Reshaping a nanobody against a Weissella Nudix hydrolase domain protein

The starting design is a nanobody that rests against a Nudix hydrolase domain-containing protein from Weissella, mainly through its CDR3 loop. All structures and binding outcomes here are computed, and none has been measured.

Target sequence: MMVMENYFKALREKIGHDEIIMPGVAGVLFDATRTKVLLEKRGDGEVGWSLVAGMQNLGESSVTTIIREFKEEAGIDVAVTALIGVDSNFHHTFPSGDQAQIPMTLYEVKQTGGELRADGDETLSLEFVPLADNPKMYNIQHQLVIDQLQRRAPYGWFF

Starting nanobody: QVKLEESGGGLVQAGGSLRLSCAASERIPFQLATAWFRQAPGAEREFVAVIISRDGSTYYADSVKGRFTISRDNAKVTVYLQMNNLKREDTAVYFCAVGYNSPYPSNPAQYFYWGQGTQVTVSS

Computed backbone of the complex, before any changes:
Amino acid sequence: MMVMENYFKALREKIGHDEIIMPGVAGVLFDATRTKVLLEKRGDGEVGWSLVAGMQNLGESSVTTIIREFKEEAGIDVAVTALIGVDSNFHHTFPSGDQAQIPMTLYEVKQTGGELRADGDETLSLEFVPLADNPKMYNIQHQLVIDQLQRRAPYGWFF
Amino acid sequence: QVKLEESGGGLVQAGGSLRLSCAASERIPFQLATAWFRQAPGAEREFVAVIISRDGSTYYADSVKGRFTISRDNAKVTVYLQMNNLKREDTAVYFCAVGYNSPYPSNPAQYFYWGQGTQVTVSS
Repeated sequence: MMVMENYFKALREKIGHDEIIMPGVAGVLFDATRTKVLLEKRGDGEVGWSLVAGMQNLGESSVTTIIREFKEEAGIDVAVTALIGVDSNFHHTFPSGDQAQIPMTLYEVKQTGGELRADGDETLSLEFVPLADNPKMYNIQHQLVIDQLQRRAPYGWFF
Repeated sequence: QVKLEESGGGLVQAGGSLRLSCAASERIPFQLATAWFRQAPGAEREFVAVIISRDGSTYYADSVKGRFTISRDNAKVTVYLQMNNLKREDTAVYFCAVGYNSPYPSNPAQYFYWGQGTQVTVSS
């Protein structure tokens, strides 16, 4: 059994801030009308909205990753219902100075249990945000998801 | 959402010059690149040139090197394509596109915002 929380820490201790490929996963949870998407408003660290998302740990599938991220960030159980797309050449510098190219697998999910927490942390808030509001996402990778959803792009897109 | 609008196309005689403009609705993030592609009737879309947002580096298709120059304004809102010594084979619809910075800039699959295109016709 892998100790998932230690993987990235151990790697960074060996390589410092050098750029690596870090697989990411993001999830789209629609409201009942499919006109709004669950988004997280970032605290003081980065400006804009974020999808529920995170890095794929060593030993996880991307499906396991997004299920875990919804539990951790939103407090709910979800199931993956569709692959929306893959966005694989986004480059990011984290506040720590760590650098990554983040291939992101994007899933649609549905809630299967738990109770959605509106805001359990002062630095985070979760809302169903209308796509029609064209929410400003905190980076281009997440913004492209919103743009593709607004266009009603067929699932299976890739970049 | 970034929107792209091309302008500057038209009819020109062989040996002439045109300058195309690609106006973006907002500043292009530094992670991205802006490229020109062209498509002649019945042909596939062909890479022409790219400028990298982060450092202003440029790359050109072999068919246009020395004749075409891609450049941008300091605000990174408008990208230009200066086309000199035009030839009949340069006749095409020219498209502006924005996508990821990549060592393989000629692949159109890497571009996720596209303009509608502007026609360039080189006569005689």

Numbering runs sequentially along each chain, with no antibody scheme, and residues belong to the nanobody unless marked as the target's. In CDR3, Tyr100 hydrogen-bonds to target Asp87 and lies against target Asn89, Phe90 and Phe159, while Asn101 makes a backbone hydrogen bond to target Asn89. Phe112 meets target Leu144 and Phe159, and Tyr113 touches target Ile140 and hydrogen-bonds to target Asp147. Leu32 in CDR1 also touches target Ile140, and framework Gln1 meets target Asp147. This design is the first lead, and each candidate makes its swaps on the current lead.

Candidate 1 combines Gln31Asp and Leu32Tyr in CDR1 with Pro108Ser in CDR3. Gln31 grazes target Phe90 and His91, Leu32 touches target Ile140, and Pro108 has no lasting contact. How does it compare with the current lead?

Prediction: It probably falls far short. No reliable bound arrangement emerges, so contacts cannot show which swap is responsible.

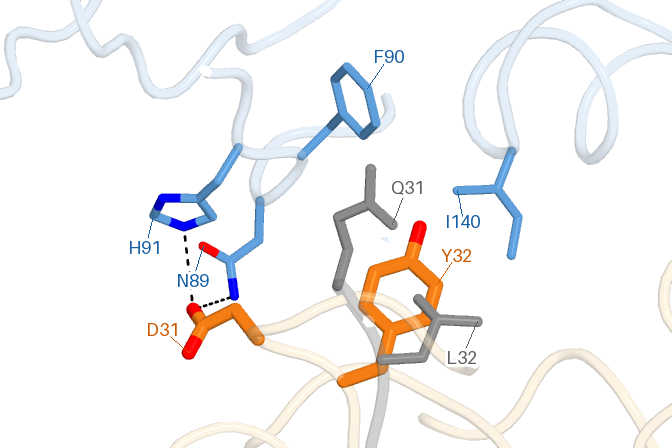
Leu32Tyr and Gln31Asp near target Phe90, His91 and Ile140, with old side chains gray, new ones orange and target residues blue. These views use one predicted model apiece and draw its polar contacts as dashes; a bond that most other predictions lack is treated as absent in the text.

Candidate 2 pairs Phe30Ser in CDR1 with Ala109Trp in CDR3. Phe30 has no lasting contact, and Ala109 just reaches target Phe158 and Phe159. Would you expect the hold to loosen?

Prediction: No, the modelled hold tightens, and both swaps enter the lead. Trp109 lies against Phe158 on a target strand, while Ser30 stays out of steady contact. The added aromatic packing is a plausible cause, though neither swap is tested alone.

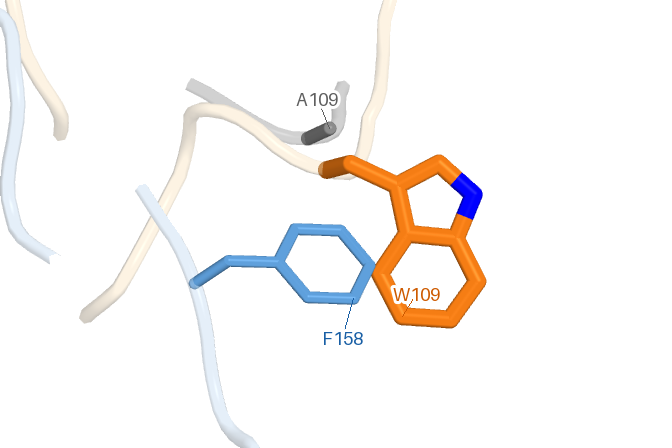
Ala109Trp beside target Phe158.

Candidate 3 makes the swap Phe112Ile, replacing the ring that sits against target Leu144 and Phe159. Is it worse at binding than the current lead?

Prediction: Yes, it is expected to be far worse. Ile112 keeps both partners and adds a backbone hydrogen bond to target Arg151, while Tyr100 regains contact with target Phe159. These contacts do not explain the drop; perhaps a side chain that branches near the backbone fits poorly.

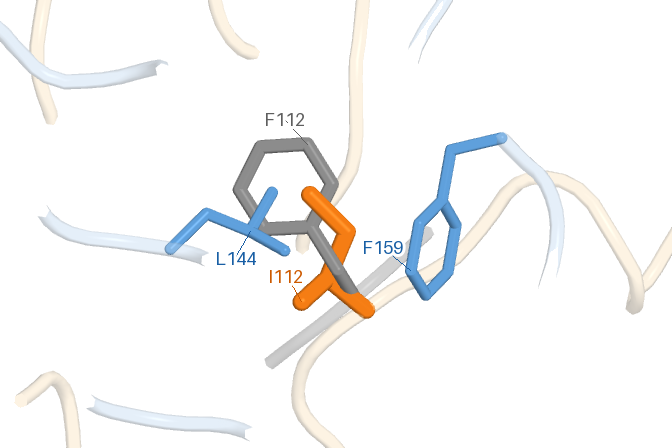
Phe112Ile with target Leu144 and Phe159.

Candidate 4 carries Gln31Tyr and, in CDR3, Ser102Thr. In the current lead, Gln31 rests on target Phe90 and His91 and hydrogen-bonds to the latter's backbone; Ser102 has no regular partner. Is the effect on affinity positive, negative or null?

Prediction: The computed effect is strongly negative, with no dependable placement on the target. Tyrosine may be too bulky to reproduce glutamine's hydrogen bond, although Thr102 could contribute.

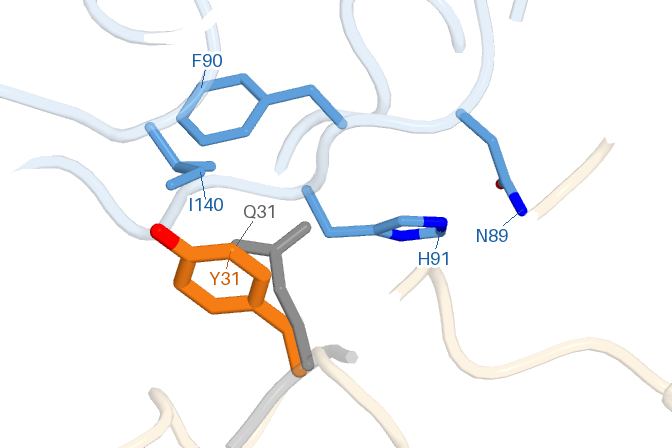
Gln31Tyr near target Asn89, Phe90, His91 and Ile140.

Candidate 5, Phe112Tyr, adds a hydroxyl to the ring touching target Leu144 and Phe159. Which word fits its binding, stronger or weaker?

Prediction: Weaker, as modelled. Tyr112 retains both contacts and makes a backbone hydrogen bond to target Arg151. The cost may come from placing a polar group against a greasy patch.

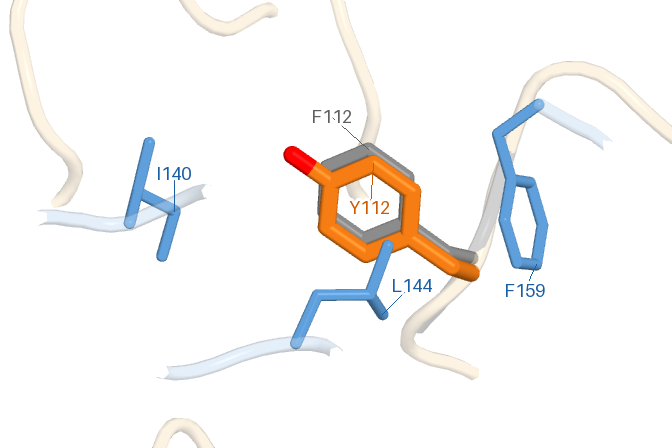
Phe112Tyr beside target Ile140, Leu144 and Phe159.

Candidate 6 joins Gln31Leu to Phe112Tyr. Gln31 engages target Phe90 and His91, and Phe112 covers target Leu144 and Phe159. How does it measure up to the current lead?

Prediction: It probably does much worse, and its position on the target is uncertain. Since Phe112Tyr alone costs less, Leu31 likely adds harm, perhaps because its side chain cannot hydrogen-bond.

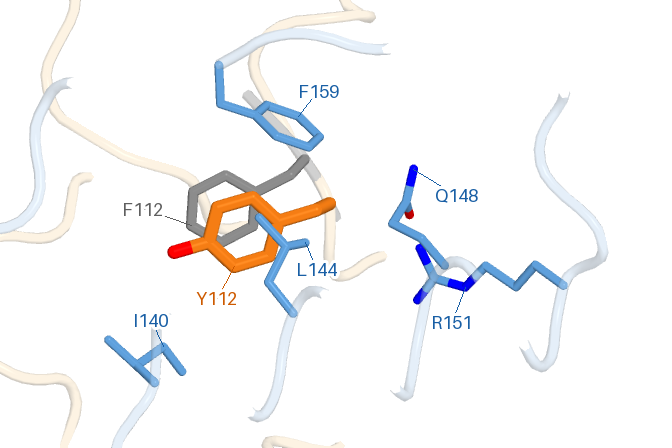
Phe112Tyr among target Leu144, Gln148, Arg151 and Phe159.

Candidate 7 brings Gln31Tyr, Tyr100Trp and Tyr113Leu. The old residues hydrogen-bond to target His91, Asp87 and Asp147, respectively. Should these swaps loosen the grip?

Prediction: Yes, the predicted grip loosens greatly, and no convincing complex forms. Removing both hydroxyls that face target aspartates may matter, but the three effects cannot be separated.

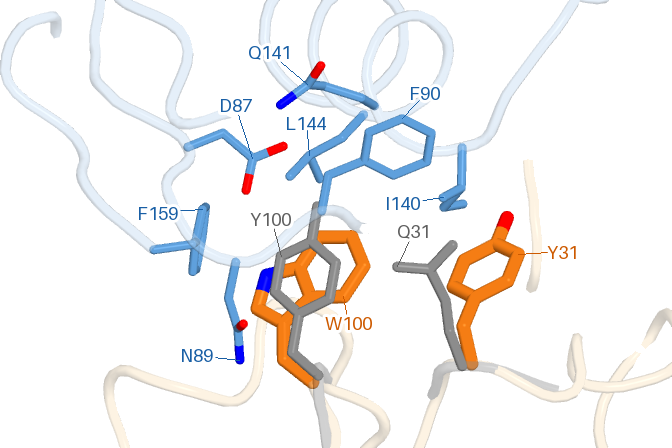
Tyr100Trp and Gln31Tyr laid onto the earlier design's pose, near target Asp87, Asn89 and Phe90.

Candidate 8 makes the swap Leu32His. In the current lead, Leu32 only brushes Ile140 on a target helix. Does this variant bind less well?

Prediction: Yes, computed binding is worse. His32, Pro29 and Gln31 all settle against target Ile140, and Tyr113 reaches target Leu144, but Gln31 leaves target Phe90. That loss, or a polar ring beside a hydrophobic residue, may outweigh the added contacts.

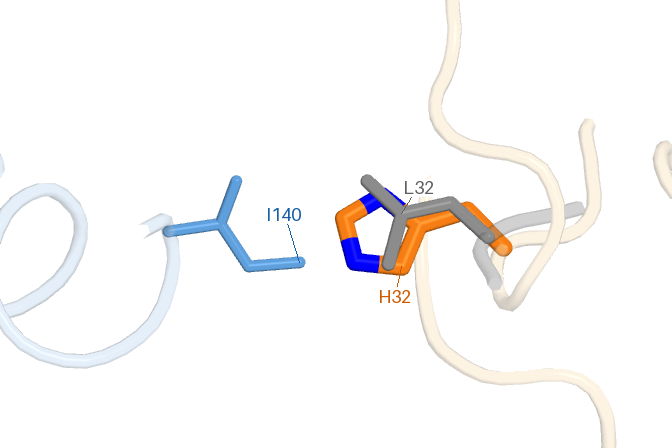
Leu32His beside target Ile140.

Candidate 9, Asn101Asp, changes the residue that makes a backbone hydrogen bond to target Asn89. Does affinity rise, fall or stay level?

Prediction: Expected affinity stays about level, and the lead keeps Asn101. Asp101 makes the same bond, presumably because a backbone interaction can survive the exchange of similarly shaped side chains.

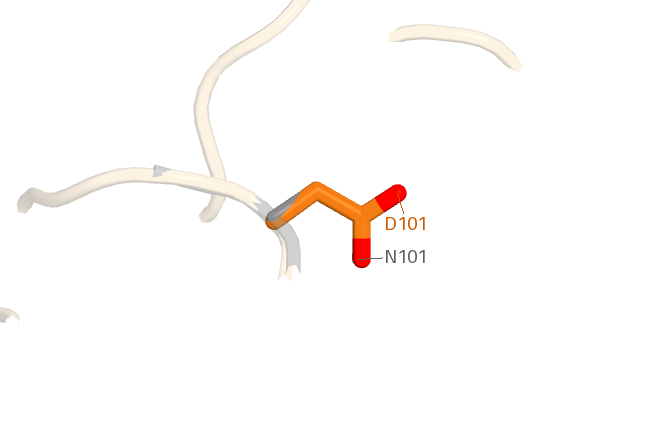
Asn101Asp, with no target residue close enough to be drawn.

Candidate 10 alters CDR3 with Tyr100Arg, Gln110Arg and Tyr111Leu. Tyr100 sits against target Asp87, Asn89 and Phe90, while the other two skim target Phe159. Is binding stronger or weaker?

Prediction: Much weaker binding is expected, with no trustworthy placement. Arginine could in principle pair with target Asp87, but may be a poor substitute for tyrosine's ring. The other swaps could share the blame.

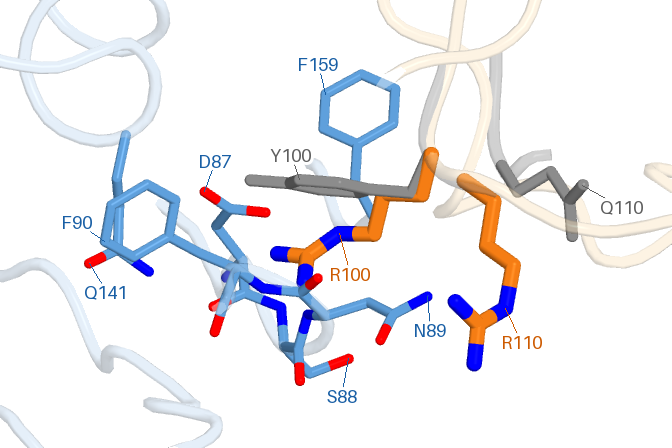
Tyr100Arg and Gln110Arg laid onto the earlier design's pose, near target Asp87, Phe90 and Phe159.

Candidate 11 makes the swap Ser102Asp, at a CDR3 position with no lasting target contact. How does it fare against the current lead?

Prediction: It probably outperforms the lead, and Asp102 is carried forward. The new residue only grazes Asn89 in a target loop, too little to explain the gain. An effect on CDR3 shape or electrostatics is possible.

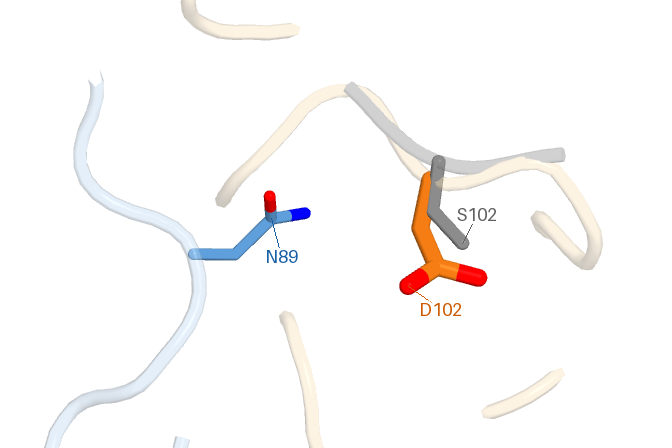
Ser102Asp near target Asn89.

Candidate 12 combines Glu26Asp, Tyr100Phe and Tyr113Leu. Glu26 in CDR1 forms a salt bridge with target Lys136, while Tyr100 and Tyr113 hydrogen-bond to target Asp87 and Asp147, respectively. Would you expect a looser hold?

Prediction: Yes, the modelled hold is far looser, with no well-defined complex. The swaps shorten an acid and remove both hydroxyls, so lost polar interactions are a reasonable guess.

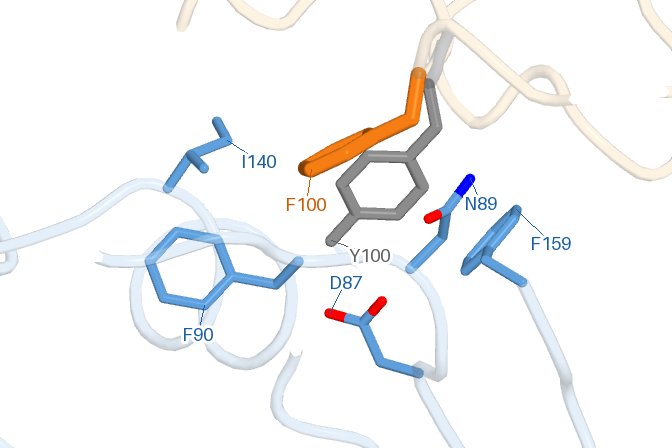
Tyr100Phe laid onto the earlier design's pose, near target Asp87, Asn89 and Phe90.

Candidate 13 is Gln31Arg alone. Gln31 leans on target Phe90 and hydrogen-bonds to the backbone of target His91. Is this a poorer binder than the current lead?

Prediction: Yes, it is computed to be far poorer. Arg31 touches and hydrogen-bonds to target His91 but no longer rests on target Phe90. The backbone bonds from Asn101 to target Asn89 and from Phe112 to target Arg151 also vanish, suggesting that the longer, charged side chain shifts the wider interface.

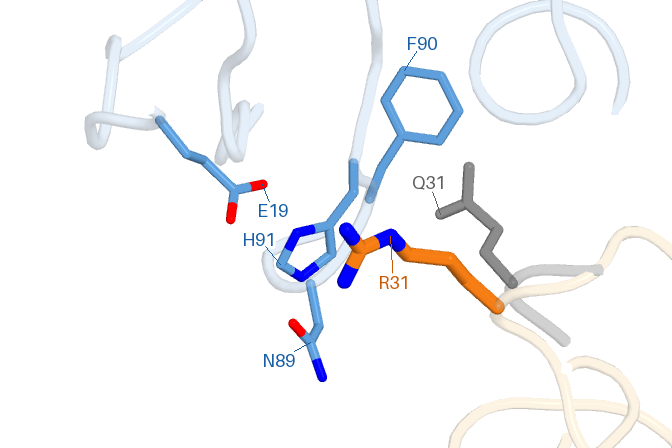
Gln31Arg with target Glu19, Asn89, Phe90 and His91.

Candidate 14 carries Tyr100Glu, Asp102Glu and Tyr113Asn. Tyr100 meets target Asp87, Asn89 and Phe90, Asp102 brushes target Asn89, and Tyr113 lies along target Ile140, Asp147 and Arg151. Is the effect on affinity positive, negative or null?

Prediction: The expected effect is sharply negative, and the nanobody cannot be reliably placed. Likely contributors are the loss of both rings and a new negative charge near target Asp87.

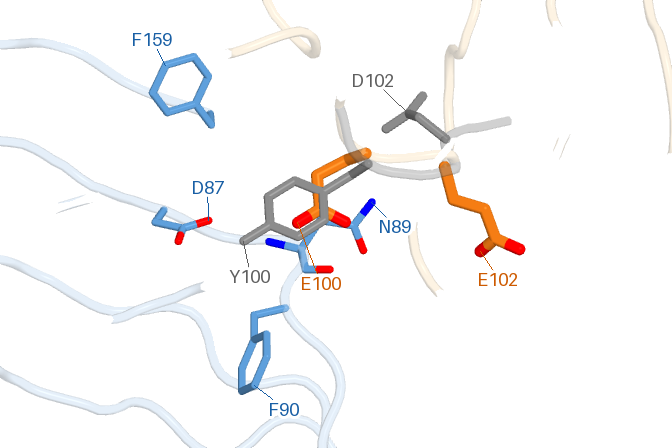
Tyr100Glu and Asp102Glu laid onto the earlier design's pose, near target Asp87, Asn89 and Phe90.

Candidate 15 pairs Trp109Pro with Phe112Trp. Trp109 covers target Phe158, and Phe112 touches target Leu144 and Phe159. Would you call its binding stronger or weaker?

Prediction: Far weaker, as modelled. Both new residues keep those partners and Tyr100 picks up target Phe159, but position 112 loses its backbone bond to target Arg151. Tryptophan may crowd that site, and proline may constrain the loop.

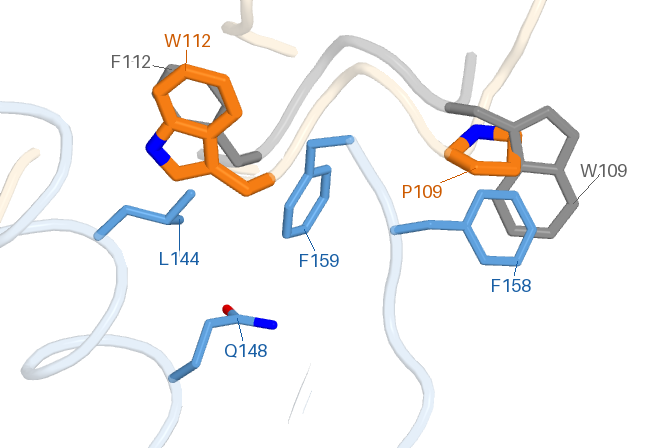
Phe112Trp and Trp109Pro with target Leu144, Gln148, Phe158 and Phe159.

Candidate 16 brings Gln31Leu, Tyr100Thr and Trp109Phe. Gln31 and Tyr100 both touch target Phe90 and hydrogen-bond to target His91 and Asp87, respectively; Trp109 meets target Phe158. How does it compare with the current lead?

Prediction: It probably does far worse, and no clear binding arrangement appears. Leucine lacks glutamine's amide and threonine lacks tyrosine's reach, which together may release the target loop around Phe90.

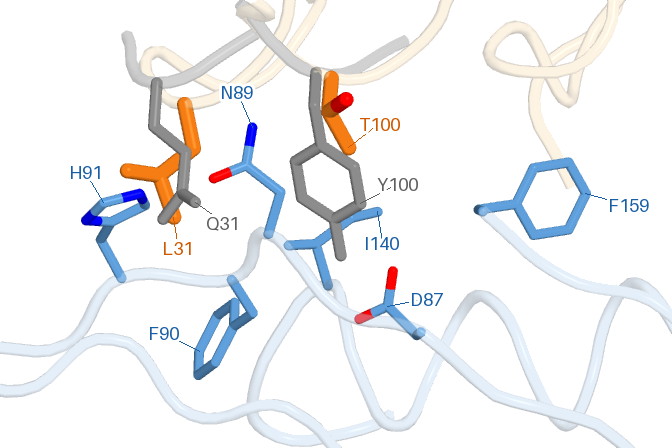
Tyr100Thr and Gln31Leu near target Asp87, Asn89, Phe90 and His91.

Candidate 17 combines Pro29Asn in CDR1 with Tyr104Ala and Phe112Met in CDR3. Pro29 and Tyr104 have no regular partners, while Phe112 engages target Leu144, Phe159 and Arg151. Would you expect the hold to loosen?

Prediction: No, the computed hold tightens, and all three swaps join the lead. Met112 preserves the packing and the backbone bond to target Arg151, and Ala104 makes no lasting contact. Asn29, Gln31 and Leu32 now gather on target Ile140, and Gln1 hydrogen-bonds to target Gln150. Flexible methionine and a better-seated CDR1 may both help, but no single swap can take the credit.

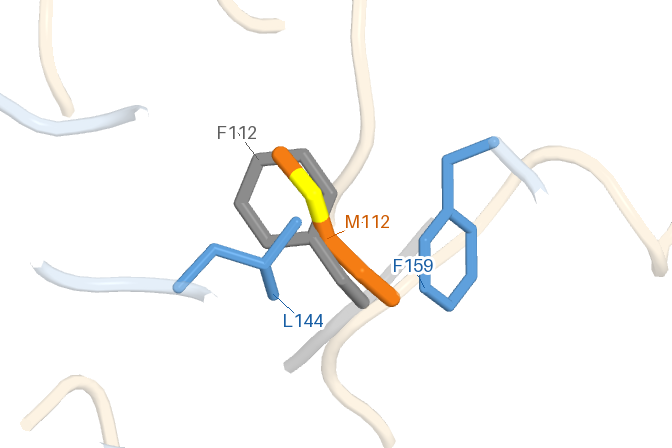
Phe112Met beside target Leu144 and Phe159.

Candidate 18 makes the swaps Asp102Gly and Trp109Gln. Asp102 skims target Asn89, and Trp109 lies against target Phe158. Is it worse at binding than the current lead?

Prediction: Yes, it is expected to be worse. Gly102 has no lasting contact, and Gln109 only grazes target Phe158 and Phe159. Lost aromatic packing and a floppier loop are both plausible causes.

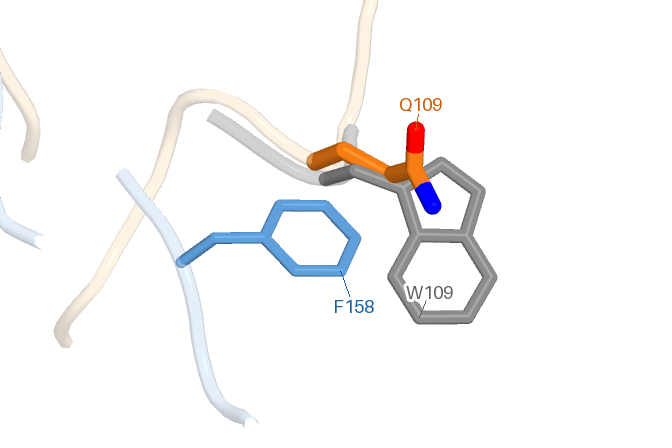
Trp109Gln beside target Phe158.

The best design overall is candidate 17, which carries Pro29Asn, Phe30Ser, Ser102Asp, Tyr104Ala, Ala109Trp and Phe112Met. It is predicted to bind far better than the start, and its interface is modelled with confidence.

Final nanobody: QVKLEESGGGLVQAGGSLRLSCAASERINSQLATAWFRQAPGAEREFVAVIISRDGSTYYADSVKGRFTISRDNAKVTVYLQMNNLKREDTAVYFCAVGYNDPAPSNPWQYMYWGQGTQVTVSS

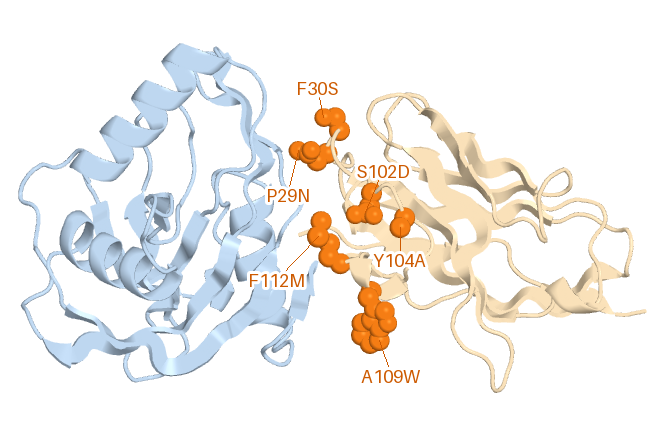
The whole final complex, with the target pale blue, the nanobody pale orange and side chains that differ from the start as orange spheres.

The predictions favor a binder that grips the target loop around Phe90, the target's helical surface from Ile140 to Arg151, and the target strand bearing Phe158 and Phe159. They favor glutamine at 31, for its bond to the backbone of target His91, and tyrosines at 100 and 113, whose rings pack while their hydroxyls can bond to target Asp87 and Asp147. Every candidate altering any of these fares far worse, although the tyrosines are only changed alongside other residues.

At 109, the predictions favor a large aromatic against target Phe158. At 112 they favor phenylalanine or methionine against target Leu144 and Phe159, and argue against isoleucine, tyrosine and possibly tryptophan. Aspartate is preferred to serine at 102, leucine to histidine at 32, and position 101 accepts asparagine or aspartate. Above all, they favor leaving the hydrogen-bonding anchors intact and avoiding polar or oversized side chains at 112.